Redesigning a minibinder against an OmpA-like domain

The binder covers a stretch of beta strands, with neighbouring loops and a helical segment, on the OmpA-like transmembrane domain of an outer membrane protein from Halomonadaceae. This surface mixes aromatic and aliphatic side chains with acidic residues and exposed backbone.

Target sequence: MHAKERMMKRLIATAALATLVASPVLAQSYPGVPDAGPYLGAGIGHAKLDFNIEGFYRDLGFPNVSSDDTDVSYKLFAGYQFNPYFAVEAGYVDFGSFTASSTAAGFSGDAKLSVDGFTAALVGKLPIQSGFSVYGKLGMVAWDADLKESASFMGMSASASYGEDGTDPFYGIGAEYVVNQIVMRAELERYDISESGEDFTIDMISGSIGYRF

Starting binder: GRRRPSMREHMLAATLSAFIKQFGHLLKLEGPLSPEVVKFAYRMAQNLLEAAEAKIDDDDDDDIEELEELAKKLKKAKKKFKKKYSDVLEDEDD

Predicted complex (target, then binder):
Amino acid sequence: MHAKERMMKRLIATAALATLVASPVLAQSYPGVPDAGPYLGAGIGHAKLDFNIEGFYRDLGFPNVSSDDTDVSYKLFAGYQFNPYFAVEAGYVDFGSFTASSTAAGFSGDAKLSVDGFTAALVGKLPIQSGFSVYGKLGMVAWDADLKESASFMGMSASASYGEDGTDPFYGIGAEYVVNQIVMRAELERYDISESGEDFTIDMISGSIGYRF
Amino acid sequence: GRRRPSMREHMLAATLSAFIKQFGHLLKLEGPLSPEVVKFAYRMAQNLLEAAEAKIDDDDDDDIEELEELAKKLKKAKKKFKKKYSDVLEDEDD
Repeated sequence: MHAKERMMKRLIATAALATLVASPVLAQSYPGVPDAGPYLGAGIGHAKLDFNIEGFYRDLGFPNVSSDDTDVSYKLFAGYQFNPYFAVEAGYVDFGSFTASSTAAGFSGDAKLSVDGFTAALVGKLPIQSGFSVYGKLGMVAWDADLKESASFMGMSASASYGEDGTDPFYGIGAEYVVNQIVMRAELERYDISESGEDFTIDMISGSIGYRF
Repeated sequence: GRRRPSMREHMLAATLSAFIKQFGHLLKLEGPLSPEVVKFAYRMAQNLLEAAEAKIDDDDDDDIEELEELAKKLKKAKKKFKKKYSDVLEDEDD
């Protein structure tokens, strides 16, 4: 039930982003404002969770804990550049899943944390030379996290899942190279997902290709 | 009002829920369990209960209702499990 609502929210927001970018009004370049106009793109990256999943389970006494606090990520983005220095941007990011496992004689346990979200950001750019800019981002992410745990004794499994969502800040820096209508980016981003005194950050490095209208 | 549970509270609740279900399966199992599995399962239930009770003591009562219910359920399952495997688990309740 909650998973269907989150999938519907993701589908609706993805469709809204595509409609916004595909709109003939938004695709227009306005005269007299260099580099003004809408753009869209997609990227892949590598996300790292800065939360000690392994330590949590070890502190509970689970033996032989191992974890994978990284995953392949992807993002979709669309925005509007008002001038060479300033743009607004919205997007969707999937950070992938972060896992932990524990084993002993006759026992195995697994945990999987999956995180994704919708972003809105302000982008400030510094043109360095023709086609090349460095930029910073400051924004908010409306994220969803899904935690699934299972335990198996002698091949008999039991599982539980919990969902959480929230809205928290993120920021980043990057470099952008534009050739004609093709946009290429490299980015470093940090998503500060704070929960009641818990530090929960995701760092992401990504490369993207986009198109400006 | 109720505060949003932390990630640690979510992970603890999920682990408690999985073990409550697993103890139900183990109590219904008619084949033998090795003493090592029995002792490990019991020790983990003790550890989870200790962690849950420590969190309950530290937090606002309104924020911990789910954890209290899960702890009560696991405590009951642990007692039934000890009765079933009392020949293996004597003196494990220190």

The binder has 94 residues and makes most of its contacts through its first two helices. All structures and outcomes here come from computation, and none from experiment. Residues in three-letter form are the target's unless I assign them to the binder, and every substitution is in the binder. The starting design is our first lead.

The first trial changes glutamine 22 to phenylalanine. This first-helix glutamine rests against Phe153 and Ala158 and hydrogen bonds to the backbone of Met156 and Ala158. The substitution lowers predicted affinity, so the start remains the current lead. No reliable bound arrangement emerges, but a rigid ring may fit this spot poorly.

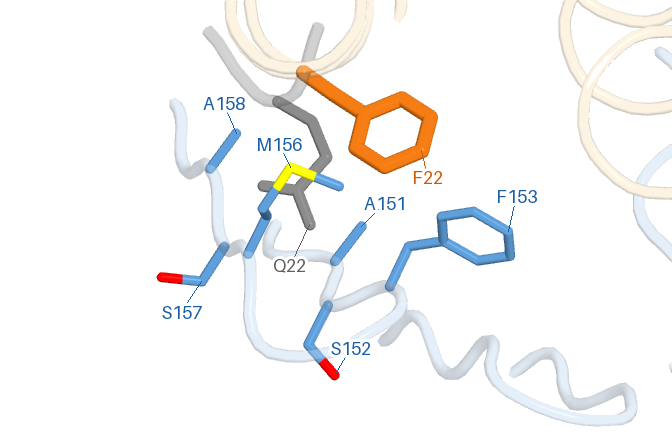
Glutamine 22 to phenylalanine near Phe153, Met156 and Ala158, with the old side chain gray, the new one orange and target residues blue. The close-ups each come from a single predicted structure, whose polar contacts are dashed; the text goes by what most predictions agree on, which may be fewer bonds.

Next come arginine 8 to lysine and histidine 25 to phenylalanine. The arginine lies against Phe51 and Phe56 and forms a salt bridge with Glu198, while the histidine only grazes Met156 to Ala158. This variant is predicted to underperform the current lead and is dropped. The new ring meets Met156, but the lysine gives up Phe56 and the salt bridge. Either substitution could be responsible.

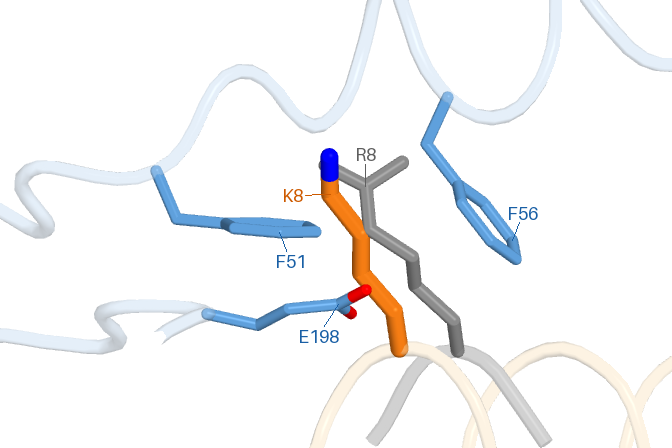
Arginine 8 to lysine beside Phe51, Phe56 and Glu198.

The third trial combines methionine 7 to leucine, arginine 8 to lysine and alanine 13 to methionine. The original methionine sits on Leu113 and Phe200, the arginine on Phe51, Phe56 and Glu198, and the alanine just brushes Tyr162. Predicted binding goes up, and all three are carried forward. The leucine adds Phe51, the new methionine settles on Tyr162, and the lysine keeps its neighbours without the salt bridge. Extra hydrophobic burial is a plausible reason, though the credit is shared.

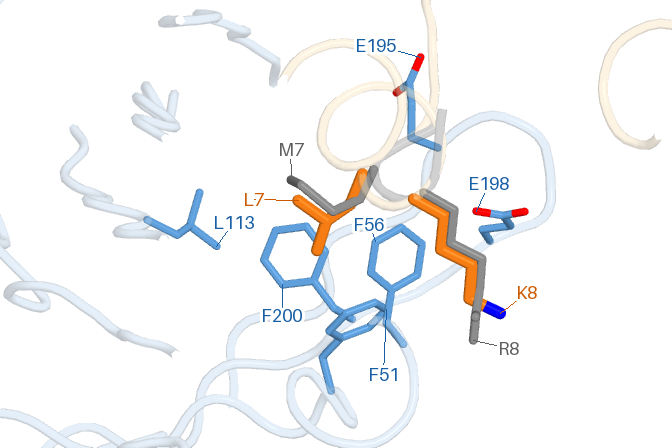
Methionine 7 to leucine and arginine 8 to lysine among Phe51, Phe56, Leu113, Glu198 and Phe200.

Now we try lysine 8 to methionine, methionine 11 to leucine and leucine 70 to phenylalanine. The lysine touches Phe51, Phe56 and Glu198, the methionine is nested among Phe51, Phe56, Tyr57 and Leu147, and the third-helix leucine hardly reaches Tyr162. The model suggests a sharp fall in affinity, and the lead stands. With no trustworthy complex to inspect, I can only suspect the lost charge near Glu198 or a branched residue in that aromatic cluster.

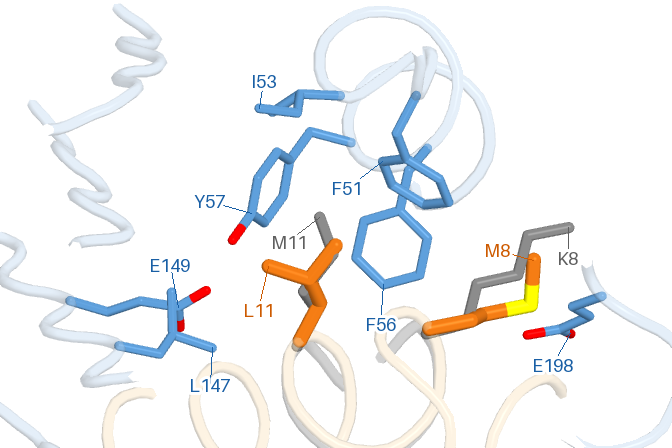
Methionine 11 to leucine and lysine 8 to methionine near Phe51, Phe56, Tyr57, Leu147 and Glu198.

The fifth trial makes alanine 14 to tyrosine and valine 37 to leucine. The alanine is tucked against Leu147, Glu149 and Tyr162, and the second-helix valine skims Ala105, Phe153 and Met154. Predicted binding is much weaker than the current lead's, so neither is kept. The binder cannot be placed with confidence. A tyrosine may simply not fit where a methyl group already meets the target.

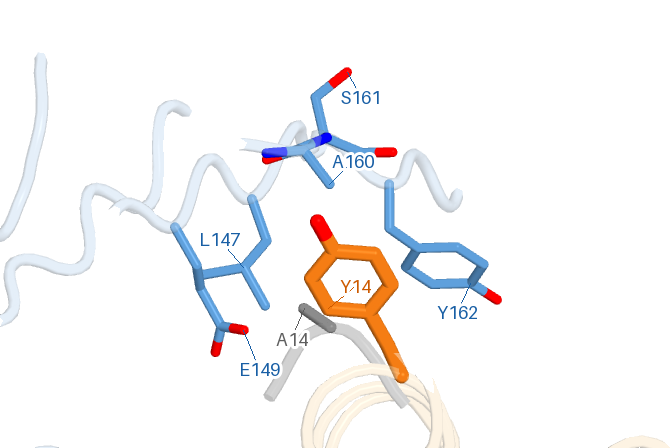
Alanine 14 to tyrosine beside Leu147, Glu149 and Tyr162.

Then come leucine 12 to tyrosine and methionine 44 to tyrosine. The leucine contacts Leu60, and the methionine lies over Gly61 and Phe62. The pair greatly reduces predicted affinity and is discarded. The docking is uncertain, though two bulky rings could crowd this short stretch of the target.

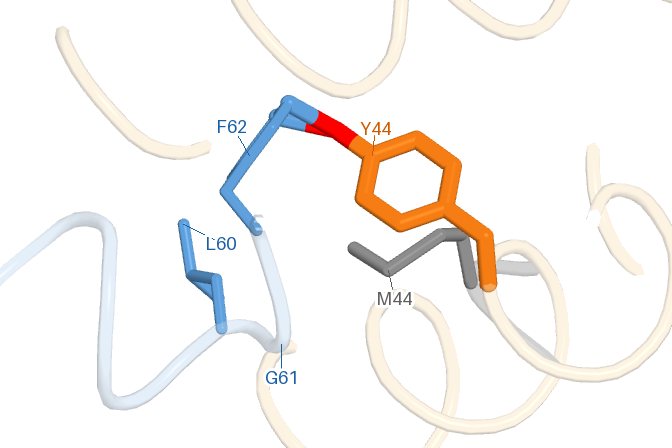
Methionine 44 to tyrosine next to Leu60, Gly61 and Phe62.

The seventh trial brings arginine 4 to histidine, lysine 21 to histidine and phenylalanine 40 to valine. The arginine, in the N-terminal loop, forms salt bridges with Glu164 and Asp165. The lysine touches Ala158 and hydrogen bonds to the Ser159 backbone, and the phenylalanine fits among Pro63, Phe107 and Phe153. This binder is expected to fall far short of the current lead, which stays. No dependable structure results, but all three replacements are shorter and could forfeit contacts.

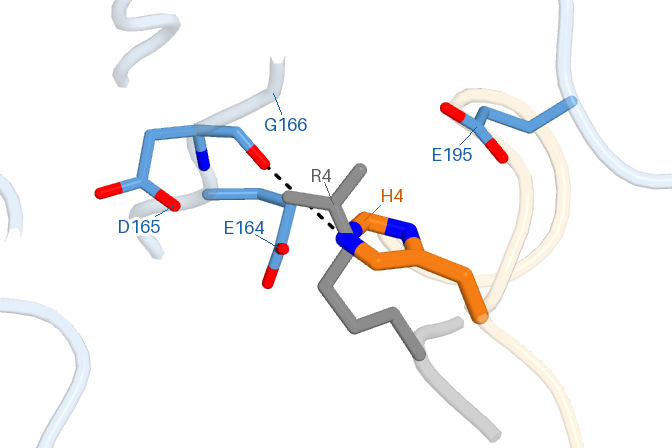
Arginine 4 to histidine near Glu164, Asp165 and Glu195.

Next are histidine 10 to arginine, glutamine 22 to phenylalanine and glutamate 30 to glutamine. The histidine touches Tyr162 and hydrogen bonds to Glu164. The glutamine contacts Ala151, Phe153 and Ala158 and bonds to the backbone of Ala151 and Met156, while the glutamate has no lasting partner. Modelled binding goes down, and the set is dropped. The arginine gains a salt bridge to Glu164 but leaves Tyr162, residue 30 stays unengaged, and the phenylalanine reaches only Phe153. Given the first trial, the ring is my main suspect.

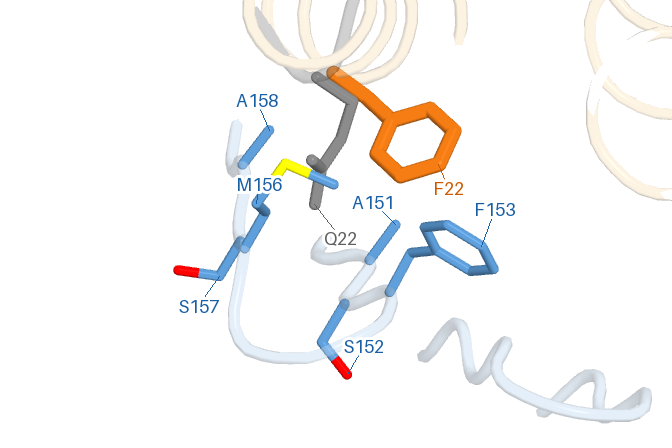
Glutamine 22 to phenylalanine beside Ala151, Phe153, Met156 and Ala158.

The ninth trial pairs lysine 8 to threonine with phenylalanine 19 to tyrosine. The lysine spans Phe51, Phe56 and Glu198, and the phenylalanine meets Phe62, Phe107, Ala151 and Phe153. The model points to lower affinity, leaving the lead unchanged. The binder shifts: the threonine trades Glu198 for hydrogen bonds to Asp199, the tyrosine touches only Phe62 and Glu149, and the binder's Arg4 loses Glu164. The new hydrogen bonds apparently do not make up for the rearrangement.

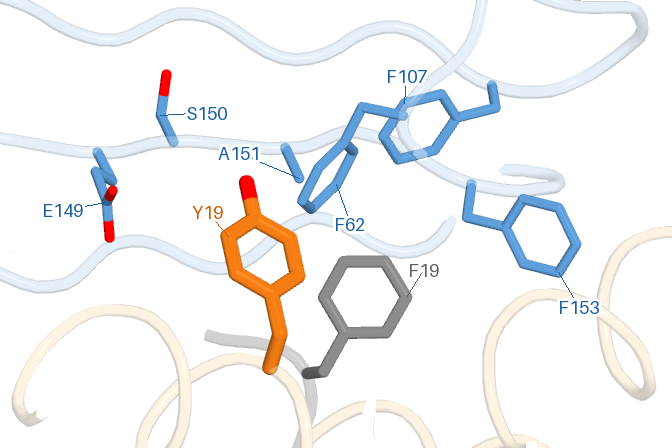
Phenylalanine 19 to tyrosine near Phe62, Phe107, Glu149 and Phe153.

Now consider serine 6 to threonine and phenylalanine 40 to tyrosine. The serine hydrogen bonds to Glu198, and the phenylalanine contacts Pro63, Phe107 and Phe153. Predicted binding is stronger, and this becomes the current lead. The threonine lies against Glu195, Ser196 and Glu198 without that hydrogen bond. The tyrosine exchanges Phe153 for Ala104 and Ala105, while the binder's Leu26 and Val37 reach Phe107 and its Leu33 reaches Phe153. Fuller packing around those two rings may explain the gain.

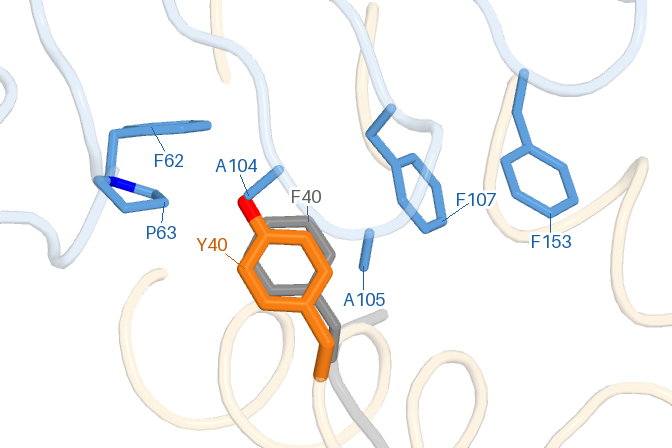
Phenylalanine 40 to tyrosine among Pro63, Ala104, Ala105, Phe107 and Phe153.

The eleventh trial makes leucine 7 to valine, lysine 21 to proline and glutamate 66 to glutamine. The leucine sits among Phe51, Leu113 and Phe200, the lysine bonds to the Ser159 backbone, and the glutamate hydrogen bonds to Tyr162. These cut predicted affinity steeply, and none is retained. The bound geometry is unresolved. Proline could disrupt the first helix, and valine may be too short for its pocket.

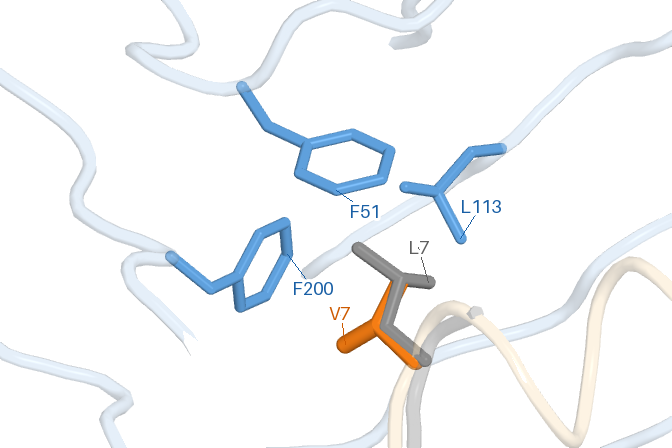
Leucine 7 to valine beside Phe51, Leu113 and Phe200.

Next is glutamine 22 to methionine alone. In the current lead, the glutamine touches Met156 and hydrogen bonds to its backbone. The variant is predicted to outperform that lead and replaces it. The methionine contacts Phe107, Ala151, Ser152, Phe153, Ser157 and Ala158, and the binder's His25 and Asn47 gain hydrogen bonds to the backbone of Ser157 and Leu60, respectively. A flexible nonpolar chain seems to fill this hollow in a way a ring cannot, outweighing the lost hydrogen bond.

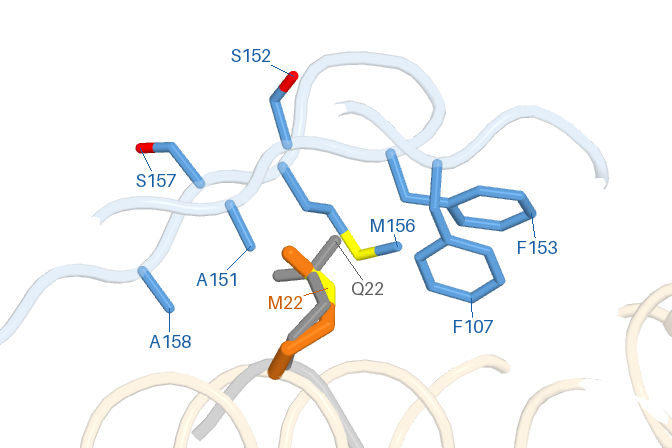
Glutamine 22 to methionine among Phe107, Ala151, Phe153 and Ala158.

The thirteenth trial joins methionine 13 to valine, leucine 48 to isoleucine and glutamate 66 to valine. The methionine and glutamate both touch Tyr162, the latter with a hydrogen bond, and the leucine rests on Leu60. Computed binding is far down, so the lead holds. Residue 13 still reaches Tyr162, but residue 66 lets go and the isoleucine only skims Leu60 and Phe62. Those losses may contribute, as may the poorer helix propensity of beta-branched residues.

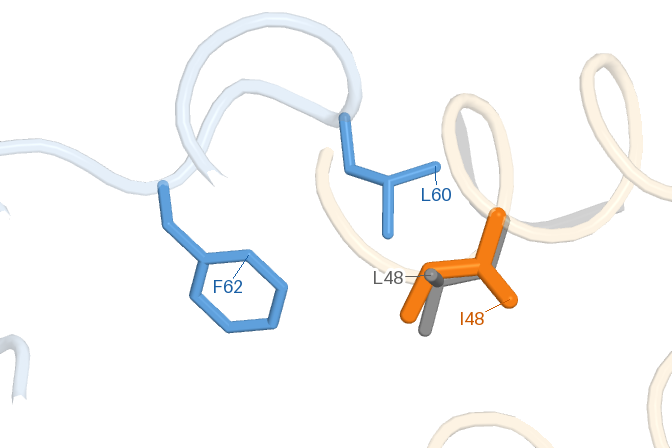
Leucine 48 to isoleucine near Leu60 and Phe62.

Then we change only methionine 44 to glutamine, where the methionine covers Gly61 and Phe62. According to the model, affinity is essentially unaltered, and methionine stays. The glutamine keeps both contacts and hydrogen bonds to the Leu60 backbone, while the binder's Asn47 loses its own bond there. It looks like an even exchange.

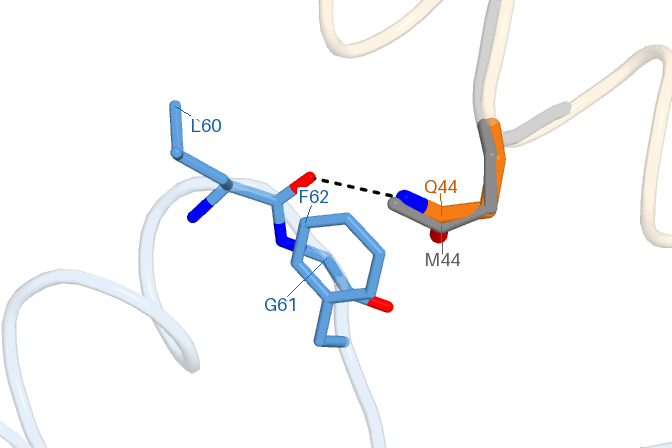
Methionine 44 to glutamine beside Leu60, Gly61 and Phe62.

The fifteenth trial makes methionine 13 to isoleucine and methionine 22 to phenylalanine. The first lies on Tyr162, and the second fills the hollow lined by Phe107, Ala151, Phe153 and Ala158. Predicted binding is far weaker, and both methionines remain. The isoleucine has no stable contact, the phenylalanine meets only Ser152 and Phe153, and the binder's Ala14 and Ser17 lose Tyr162. Both sites appear to suffer.

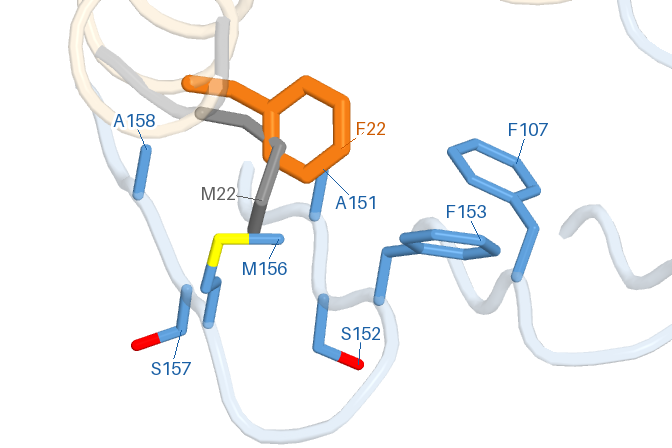
Methionine 22 to phenylalanine near Phe107, Ser152, Phe153 and Ala158.

Next come serine 17 to glutamate, alanine 18 to valine and phenylalanine 19 to tryptophan. The serine hydrogen bonds to Tyr162, the alanine touches Ser159, and the phenylalanine by now has no consistent partner. Together they raise predicted affinity and give a new lead. The glutamate keeps the hydrogen bond and adds Ala160, the valine spreads across Glu149 to Ala151 and Ala158 to Ala160, and the tryptophan reaches Phe107. The small residues on these strands probably leave room for added bulk, although no substitution is isolated.

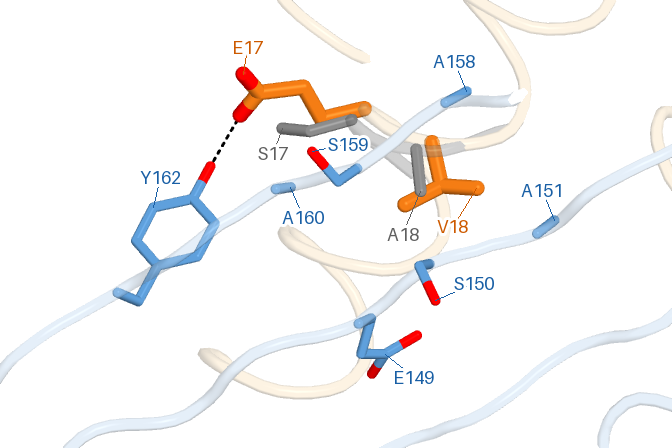
Alanine 18 to valine and serine 17 to glutamate over Glu149, Ala151, Ala160 and Tyr162.

The seventeenth trial combines histidine 10 to tyrosine with methionine 44 to glutamine. The histidine touches Tyr162, and the methionine Gly61 and Phe62. This variant is predicted to roughly match the current lead and is not adopted. The tyrosine adds Glu164 and the glutamine bonds to the Gly61 backbone, but the binder's Lys8 loses a salt bridge it has formed with Glu198. The changes may cancel.

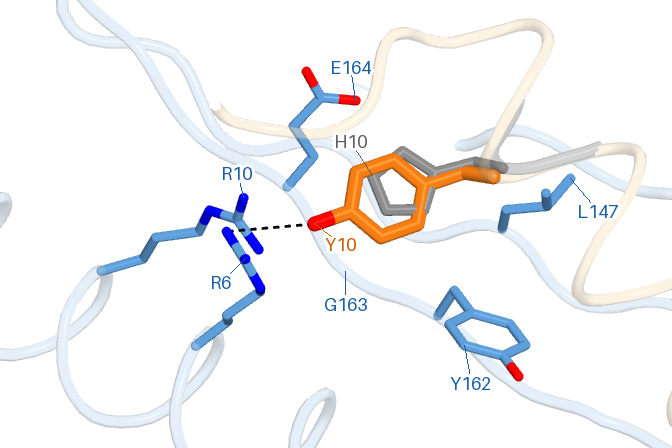
Histidine 10 to tyrosine near Leu147, Tyr162 and Glu164.

The best design is therefore the one from the sixteenth trial, with a confidently modelled interface and predicted binding far stronger than the start's. It carries Thr6, Leu7, Lys8, Met13, Glu17, Val18, Trp19, Met22 and Tyr40 in place of the original binder residues.

Final binder: GRRRPTLKEHMLMATLEVWIKMFGHLLKLEGPLSPEVVKYAYRMAQNLLEAAEAKIDDDDDDDIEELEELAKKLKKAKKKFKKKYSDVLEDEDD

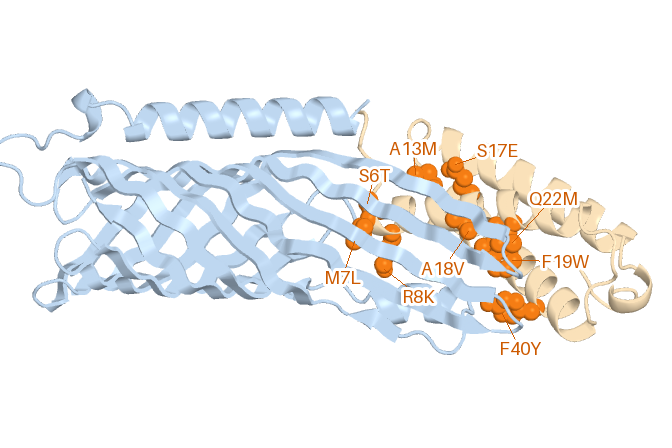
The final complex, with the target pale blue, the binder pale orange and side chains that differ from the start as orange spheres.

The predictions favor a first helix that grips several hydrophobic patches. The binder's Leu7 and Met11 fill the region around Phe51, while its Arg4 and Lys8 supply positive charge to Glu164, Asp165 and Glu198. Along the strands, the favored pattern is a small residue at binder position 14, valine at 18, and methionine at 13 with glutamates at 17 and 66 around Tyr162. The clearest single preference is flexible methionine at 22, between Phe107 and Phe153, a patch also covered by the binder's Trp19, Leu26, Val37 and Tyr40. Position 44 accepts methionine or glutamine, with leucine at 48 resting on Leu60.

The predictions argue against phenylalanine at binder position 22. Less firmly, since these came in combinations, they also disfavor tyrosine at 12, 14 or 44, beta-branched residues at 7, 13 or 48, proline within the first helix, and removing the positive charges at 4 and 8.